The target is the HTH-type transcriptional regulator immR from Blautia.

Target sequence: MGNRLRILRKTRNLTQEVVSSELGISQQTLSRCEIDITTLQIDLLYKIAQYYNVSTDYILGLSDNKWTTEQNILVNQFFLKYQDIFEAFEALDDYDKELIRGLIAQMKKIKNERY

Starting nanobody, numbered sequentially along the chain: QVQLVQSGGGLVQAGGSLRLSCAASVRFFRFFQFGWYRQAPGKQRELVADINLVGNTKYADSGKGRFTISRDNAKNTVYLQMNRLKPEDTAVYYCHAELGFNIEANAWGQGTQVTVSS

Predicted structure:
Amino acid sequence: MGNRLRILRKTRNLTQEVVSSELGISQQTLSRCEIDITTLQIDLLYKIAQYYNVSTDYILGLSDNKWTTEQNILVNQFFLKYQDIFEAFEALDDYDKELIRGLIAQMKKIKNERY
Amino acid sequence: QVQLVQSGGGLVQAGGSLRLSCAASVRFFRFFQFGWYRQAPGKQRELVADINLVGNTKYADSGKGRFTISRDNAKNTVYLQMNRLKPEDTAVYYCHAELGFNIEANAWGQGTQVTVSS
């Protein structure tokens, strides 16, 4: 449970010394939280979530999704913008899907070559 | 696979400016968050600035007001504009990319040296 903080830190190639200094806590405090997330006070949870730019649900093990609610809304809005195209494409058979994929690839190649 | 190619470093006089670039070879570039980190000789790596997929930015105190992170989703590129450079900014700068729901989709750029002479 607490190893999600360790994963977040190591993914960014940071030491406990640097992260604890940036958070205004001791390295020992950060080490305890990385081992056992239940030792984490709410004020520090807020700071850690902002520091790593991830959801508190991810830190607490309640979700595997690191995105905040605002980030998820943006992602959903992006895909909803093209929902009619996605639904139409999914209704095609595999042959027609490959034709459309090929057309898109060729149009992209031609566009990149215009200038 | 996420690959990041950096450019734009070099030697500059104190007070000068540089723009670092990080070109990403990825699908779904707009959904990644990116960060610039730096590591000076004999020091540990530290965050300089980051930007999430909604465009919110955060800056370390050392560069706040002088550095600007930005992203161009059309060019799959992240930038760090560094103004009023100081000798203390001398370091190797690294870009980092991470996708929020794919635990294996993260990567580091190769690093670029920034040297600020007094």

All structures and outcomes here are computed predictions, not laboratory measurements.

Q: Does p.Lys58Thr/p.Gly100Val/p.Phe101Ala/p.Asn106Gln give the target a stronger partner than the starting nanobody?

A: No, a far weaker one is predicted, so the starting design remains the parent, the best design so far. No reliable pose emerges. In the parent, Lys58 and Gly100 hydrogen-bond to the backbone of target Tyr51 and Lys66, respectively, and Phe101 rests on target Trp67. Disturbing any of these could matter.

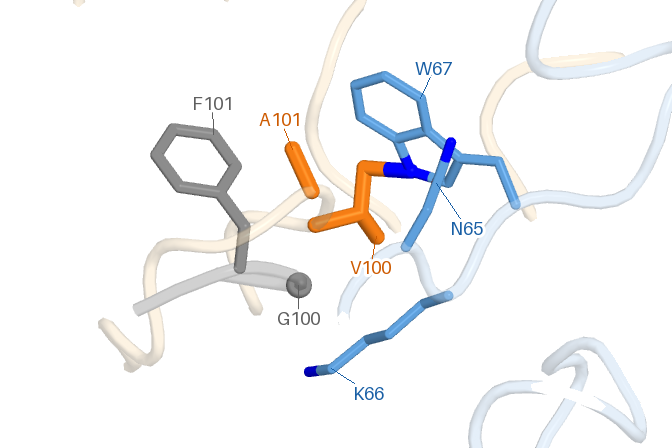
p.Gly100Val/p.Phe101Ala near target Lys66 and Trp67, with old side chains gray, new ones orange and target residues blue. Each close-up shows one of several predicted models, with close polar atoms joined by dashes; a bond that most other predictions lack is treated as absent in the text.

Q: Does p.Gln33Asn/p.Asn52Thr retain, exceed or fall short of the parent's binding?

A: It exceeds it in the prediction and becomes the parent. Position 33 in CDR1 and position 52 in CDR2 both give up hydrogen bonds to target Asn53, though Thr52 still packs there. Binder Lys58 gains bonds to target Asn53 and the Gln50 backbone, perhaps because the smaller side chains make room.

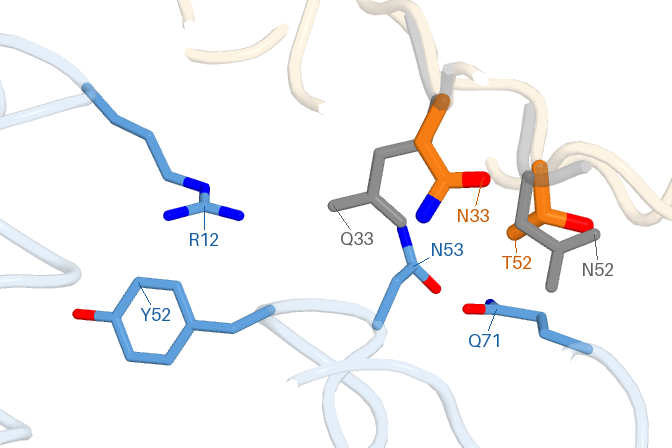
p.Gln33Asn/p.Asn52Thr near target Asn53 and Gln71.

Q: Should I prioritize p.Phe28Asp/p.Val54Ile/p.Asn102His/p.Glu104Met?

A: No, predicted binding falls. Ile54 keeps valine's contacts and His102 adds a backbone bond to target Asp64, but neutral Met104 cannot keep the salt bridge to target Lys66. Binder Leu53 also loses target Leu74, and binder Asn56 its bond to target Glu70.

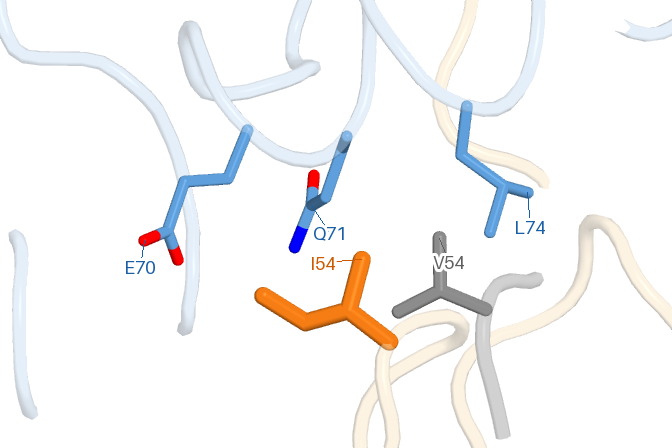
p.Val54Ile near target Glu70, Gln71 and Leu74.

Q: How does p.Asn33Glu/p.Leu53Ile/p.Glu98Gln/p.Leu99Val alter the interaction?

A: The modelled interaction is diminished. Ile53 packs much as leucine does, but in CDR3, uncharged Gln98 trades salt bridges with target Arg12 and Lys66 for a hydrogen bond to Arg12. Binder Lys58 and Gly100 also lose their hydrogen bonds.

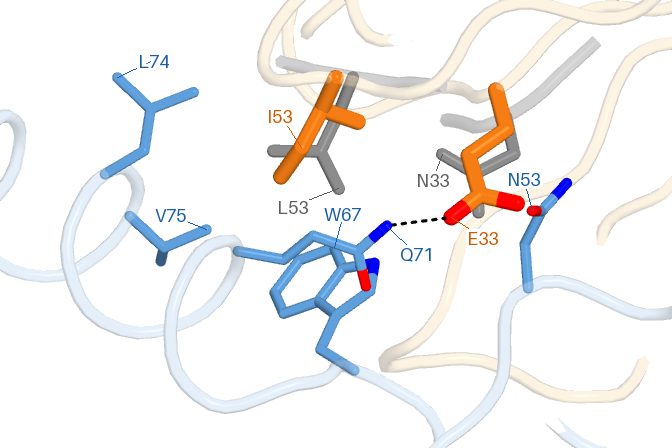
p.Leu53Ile/p.Asn33Glu near target Asn53, Trp67 and Leu74.

Q: What happens to binding with p.Phe31Tyr/p.Asn33Lys/p.Asp50Ser/p.Asn102His?

A: It is predicted to get much weaker, with no dependable pose to inspect. The parent's Phe31 lies against target Val75, Phe78 and Phe79, where a hydroxyl may be unwelcome, and its Asp50 hydrogen-bonds to target Asn53.

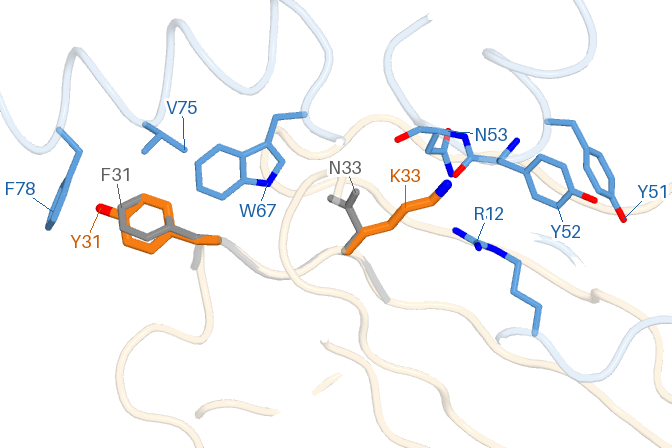
p.Phe31Tyr/p.Asn33Lys laid onto the parent's pose, near target Asn53, Val75 and Phe78.

Q: Does p.Asn33Ile/p.Thr52Asn/p.Gly100Val/p.Glu104Asp make a stronger partner?

A: No, a far weaker one is expected, and its placement is uncertain. Branched valine may hinder the close backbone approach of binder Gly100 to target Lys66, although the accompanying mutations could contribute.

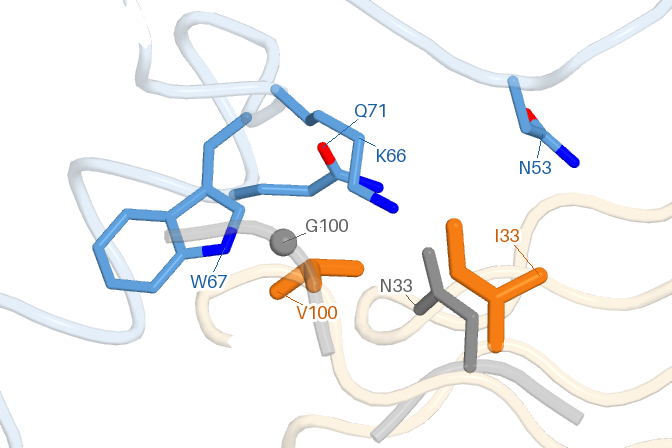
p.Gly100Val/p.Asn33Ile near target Asn53, Lys66 and Trp67.

Q: Does p.Phe31Trp/p.Asp50Asn/p.Glu98Asp/p.Glu104Gln retain, exceed or fall short of the parent's binding?

A: It falls far short in the prediction and finds no trustworthy pose. Tryptophan may crowd the target's hydrophobic patch, while shortening binder Glu98 and neutralizing Glu104 could compromise their salt bridges.

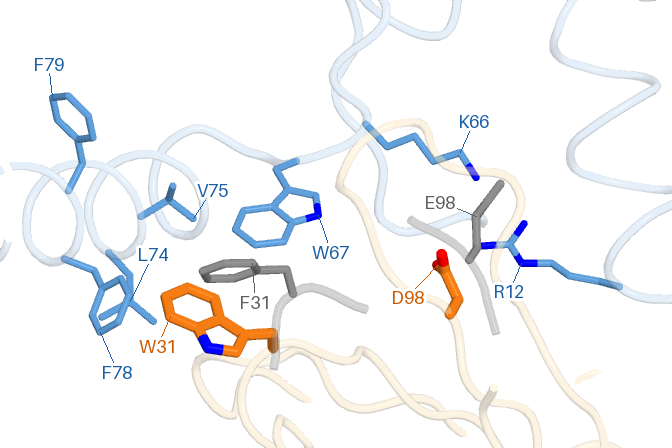
p.Phe31Trp/p.Glu98Asp near target Arg12, Lys66 and Phe78.

Q: Should I prioritize p.Phe101Tyr/p.Asn102Lys/p.Glu104Asp/p.Asn106Ser?

A: Yes, predicted binding rises, and this CDR3 variant becomes the parent. Tyr101 keeps a ring on target Trp67, and binder His96 gains a bond to the target Thr11 backbone. Yet position 102 leaves target Asp64 and position 104 loses its salt bridge, so the contacts do not fully explain the gain.

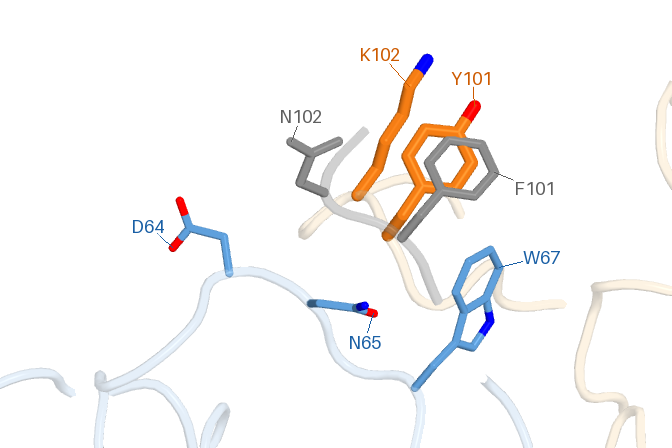
p.Phe101Tyr/p.Asn102Lys near target Asp64 and Trp67.

Q: How does p.Phe31Leu/p.Glu98Trp/p.Gly100His/p.Ile103Trp alter the interaction?

A: The computed interaction is greatly diminished, leaving no credible pose. Plausible causes include losing the ring at binder position 31, losing the charge at 98, and crowding CDR3 against target Lys66.

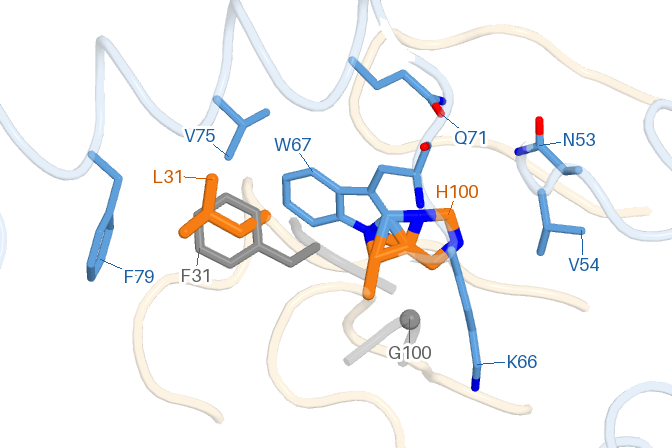
p.Phe31Leu/p.Gly100His near target Lys66, Trp67 and Phe79.

Q: What happens to binding with p.Tyr101Phe/p.Ile103Asp?

A: It is predicted to stay roughly unchanged, and the parent is kept. Either ring at 101 packs against target Trp67, while Asp103 gives up isoleucine's contact with target Tyr58. Both the hydroxyl and that contact appear dispensable.

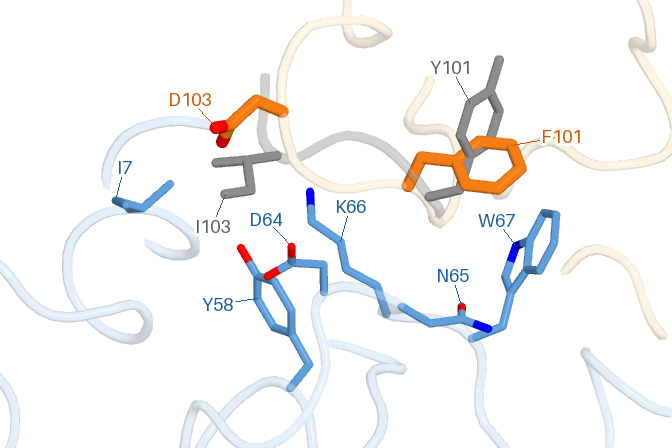
p.Ile103Asp/p.Tyr101Phe near target Ile7, Tyr58 and Trp67.

Q: Does p.Phe28Ile/p.Asn56Ser/p.Leu99Gly/p.Ile103Asp give the target a stronger partner?

A: Yes, a stronger one is predicted, and it becomes the parent. The mutated residues shed packing on target Phe79 and Tyr58 and a hydrogen bond to target Glu70. However, binder Phe31 now reaches target Trp67, and binder Leu53 reaches target Val75. Trimming nearby side chains may let these hydrophobic residues settle closer.

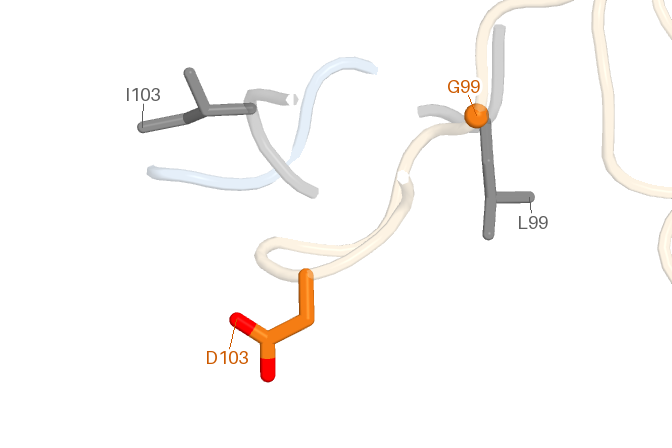
p.Ile103Asp/p.Leu99Gly, with the earlier binder laid onto the variant's pose.

Q: Does p.Asp50Leu/p.Ser106Leu retain, exceed or fall short of the parent's binding?

A: It falls short in the prediction. Leu106 gains packing on target Thr11, but nonpolar Leu50 cannot hydrogen-bond to target Asn53. Binder Thr52 and Lys58 lose their hold on that residue too, suggesting an interdependent polar network.

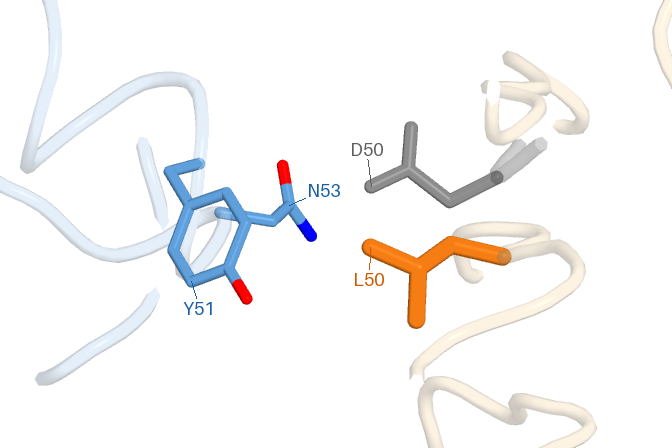
p.Asp50Leu near target Tyr51 and Asn53.

Q: Should I prioritize p.Phe31Met/p.His96Glu?

A: No, expected binding falls. Met31 covers target Trp67, Val75 and Phe78 but misses Phe79, which the broad phenyl ring reaches. Glu96 also lacks histidine's bond to the target Thr11 backbone, so either mutation could be responsible.

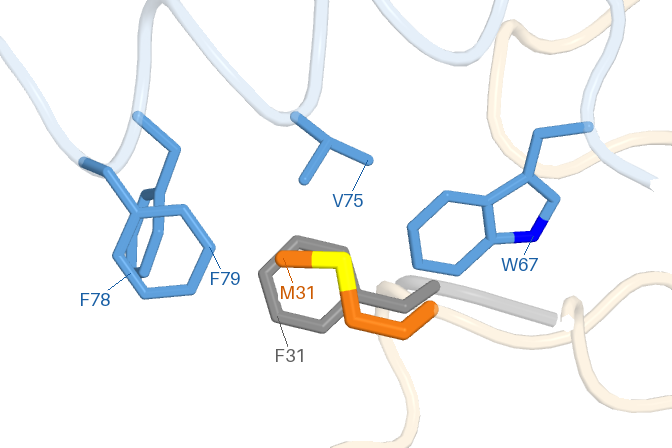
p.Phe31Met near target Trp67, Val75, Phe78 and Phe79.

Q: How does p.Ser56Asn/p.Glu98Gln/p.Gly100Val/p.Lys102Asn alter the interaction?

A: The modelled interaction is sharply diminished. Gln98 forfeits the salt bridges, and Val100 leans on target Trp67 instead of bonding to the Lys66 backbone. Asn102 drops the contact that Lys102 makes with target Asp64 in this parent. CDR3 appears to lose much of its grip.

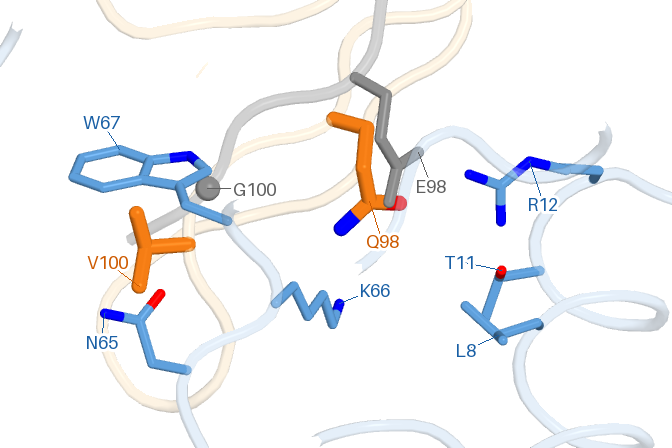
p.Glu98Gln/p.Gly100Val near target Arg12, Lys66 and Trp67.

Q: What happens to binding with p.Leu53Arg/p.Ser56Gly?

A: It is predicted to get much weaker. Arg53 loses leucine's packing on target Leu74 and Val75, and binder Phe31 comes away from target Phe78 and Phe79. Since Ser56 only grazes the target, a charge on this hydrophobic surface is the likelier cause, though glycine could also loosen CDR2.

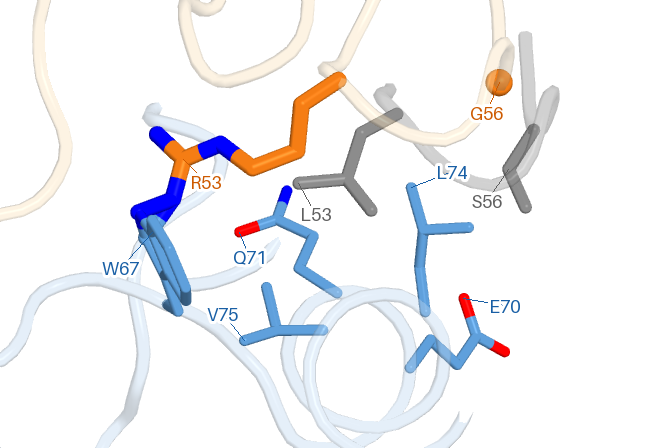
p.Leu53Arg/p.Ser56Gly near target Glu70, Leu74 and Val75.

Q: Does p.Thr52Gln/p.Val54Phe/p.Ser56Arg/p.Glu98Ser make a stronger partner?

A: No, a weaker one is predicted. Gln52 adds hydrogen bonds to target Asn53 and Gln71, but bulky Phe54 takes over target Leu74 and Val75, apparently displacing binder Leu53. Ser98 forms no salt bridges, and binder Tyr101 leaves target Trp67.

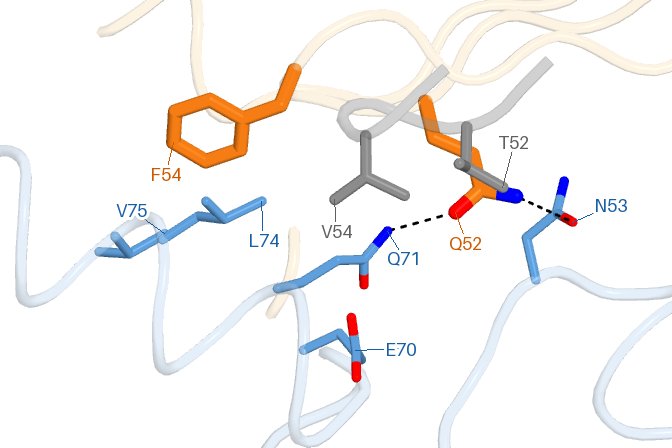
p.Val54Phe/p.Thr52Gln near target Asn53, Gln71 and Leu74.

Q: Does p.Phe31Trp/p.Asp50Glu/p.Glu98Ala/p.Gly99Asp retain, exceed or fall short of the parent's binding?

A: Its computed binding falls far short, and it cannot be placed with confidence. Larger residues at binder positions 31 and 50 may fit poorly, and Asp99 may be unable to stand in for Glu98 beside target Arg12 and Lys66.

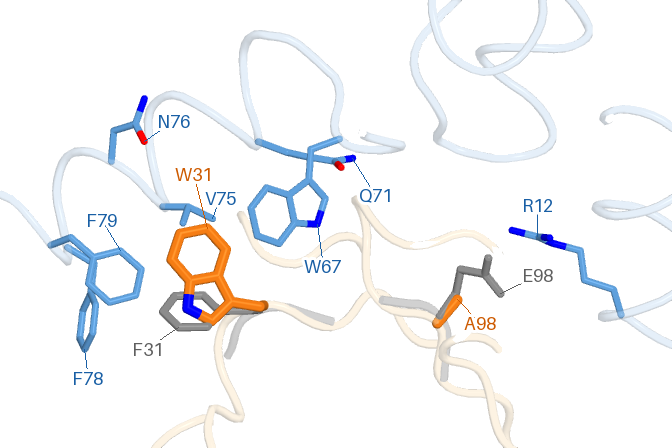
p.Phe31Trp/p.Glu98Ala laid onto the parent's pose, near target Arg12, Trp67 and Phe79.

Q: Should I prioritize p.Thr52Asn/p.Gly99Leu/p.Lys102Asn/p.Ser106Asn?

A: No, predicted binding falls. Asn52 bonds to target Asn53, while binder Lys58 trades its bonds to target Gln50 and Asn53 for one to the Tyr51 backbone. Leu99 contacts target Trp67 as binder Phe31 loses it. These restored starting residues may compete with better-placed neighbours.

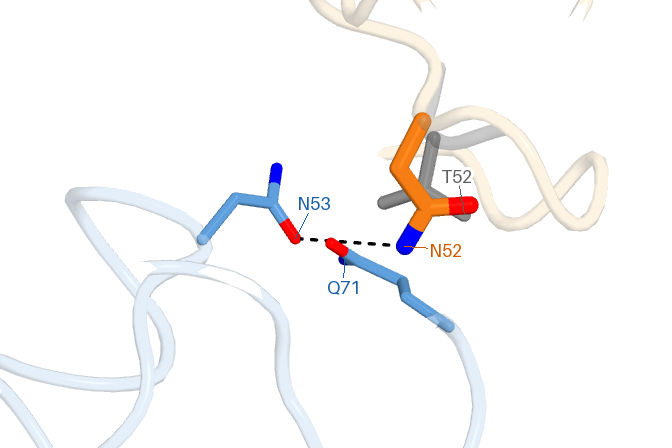
p.Thr52Asn near target Asn53 and Gln71.

The best design carries p.Phe28Ile/p.Gln33Asn/p.Asn52Thr/p.Asn56Ser/p.Leu99Gly/p.Phe101Tyr/p.Asn102Lys/p.Ile103Asp/p.Glu104Asp/p.Asn106Ser. It is predicted to bind far better than the start, with moderate confidence in the modelled interface.

Final sequence: QVQLVQSGGGLVQAGGSLRLSCAASVRIFRFFNFGWYRQAPGKQRELVADITLVGSTKYADSGKGRFTISRDNAKNTVYLQMNRLKPEDTAVYYCHAEGGYKDDASAWGQGTQVTVSS

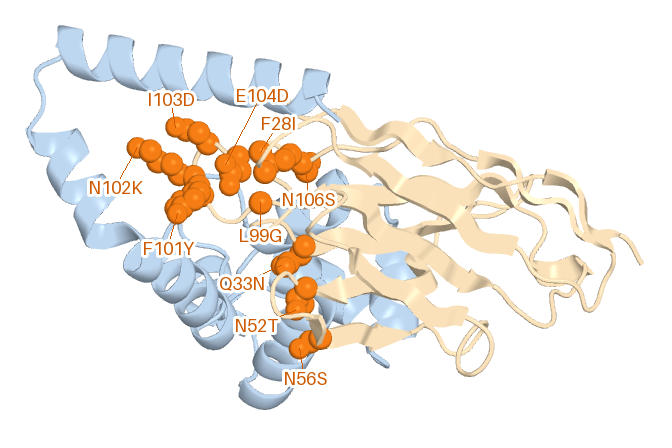
The final complex, with the target pale blue, the binder pale orange and side chains that differ from the start as orange spheres.

The predictions favor hydrophobic side chains of the appropriate size on the target surface formed by Trp67, Leu74, Val75, Phe78 and Phe79: binder Phe31, Leu53, a compact Val54, and Phe or Tyr at 101. They favor binder Glu98 bridging target Arg12 and Lys66, and binder Gly100 pairing with that lysine's backbone. Around target Asn53, they favor binder Asp50 and Lys58 for hydrogen bonding, with a small Thr52 alongside. The binder's His96 and its untested framework residues Tyr37, Gln44, Arg45 and Trp108 hold the target stretch from Thr11 to Val18.

The predictions argue against a charge at binder position 53, a side chain at 100, and replacing Phe31, Asp50 or Glu98. Because every variant combines mutations, these preferences remain inferences. The predicted gains come from keeping the main contact residues and adjusting their neighbours, often to smaller side chains.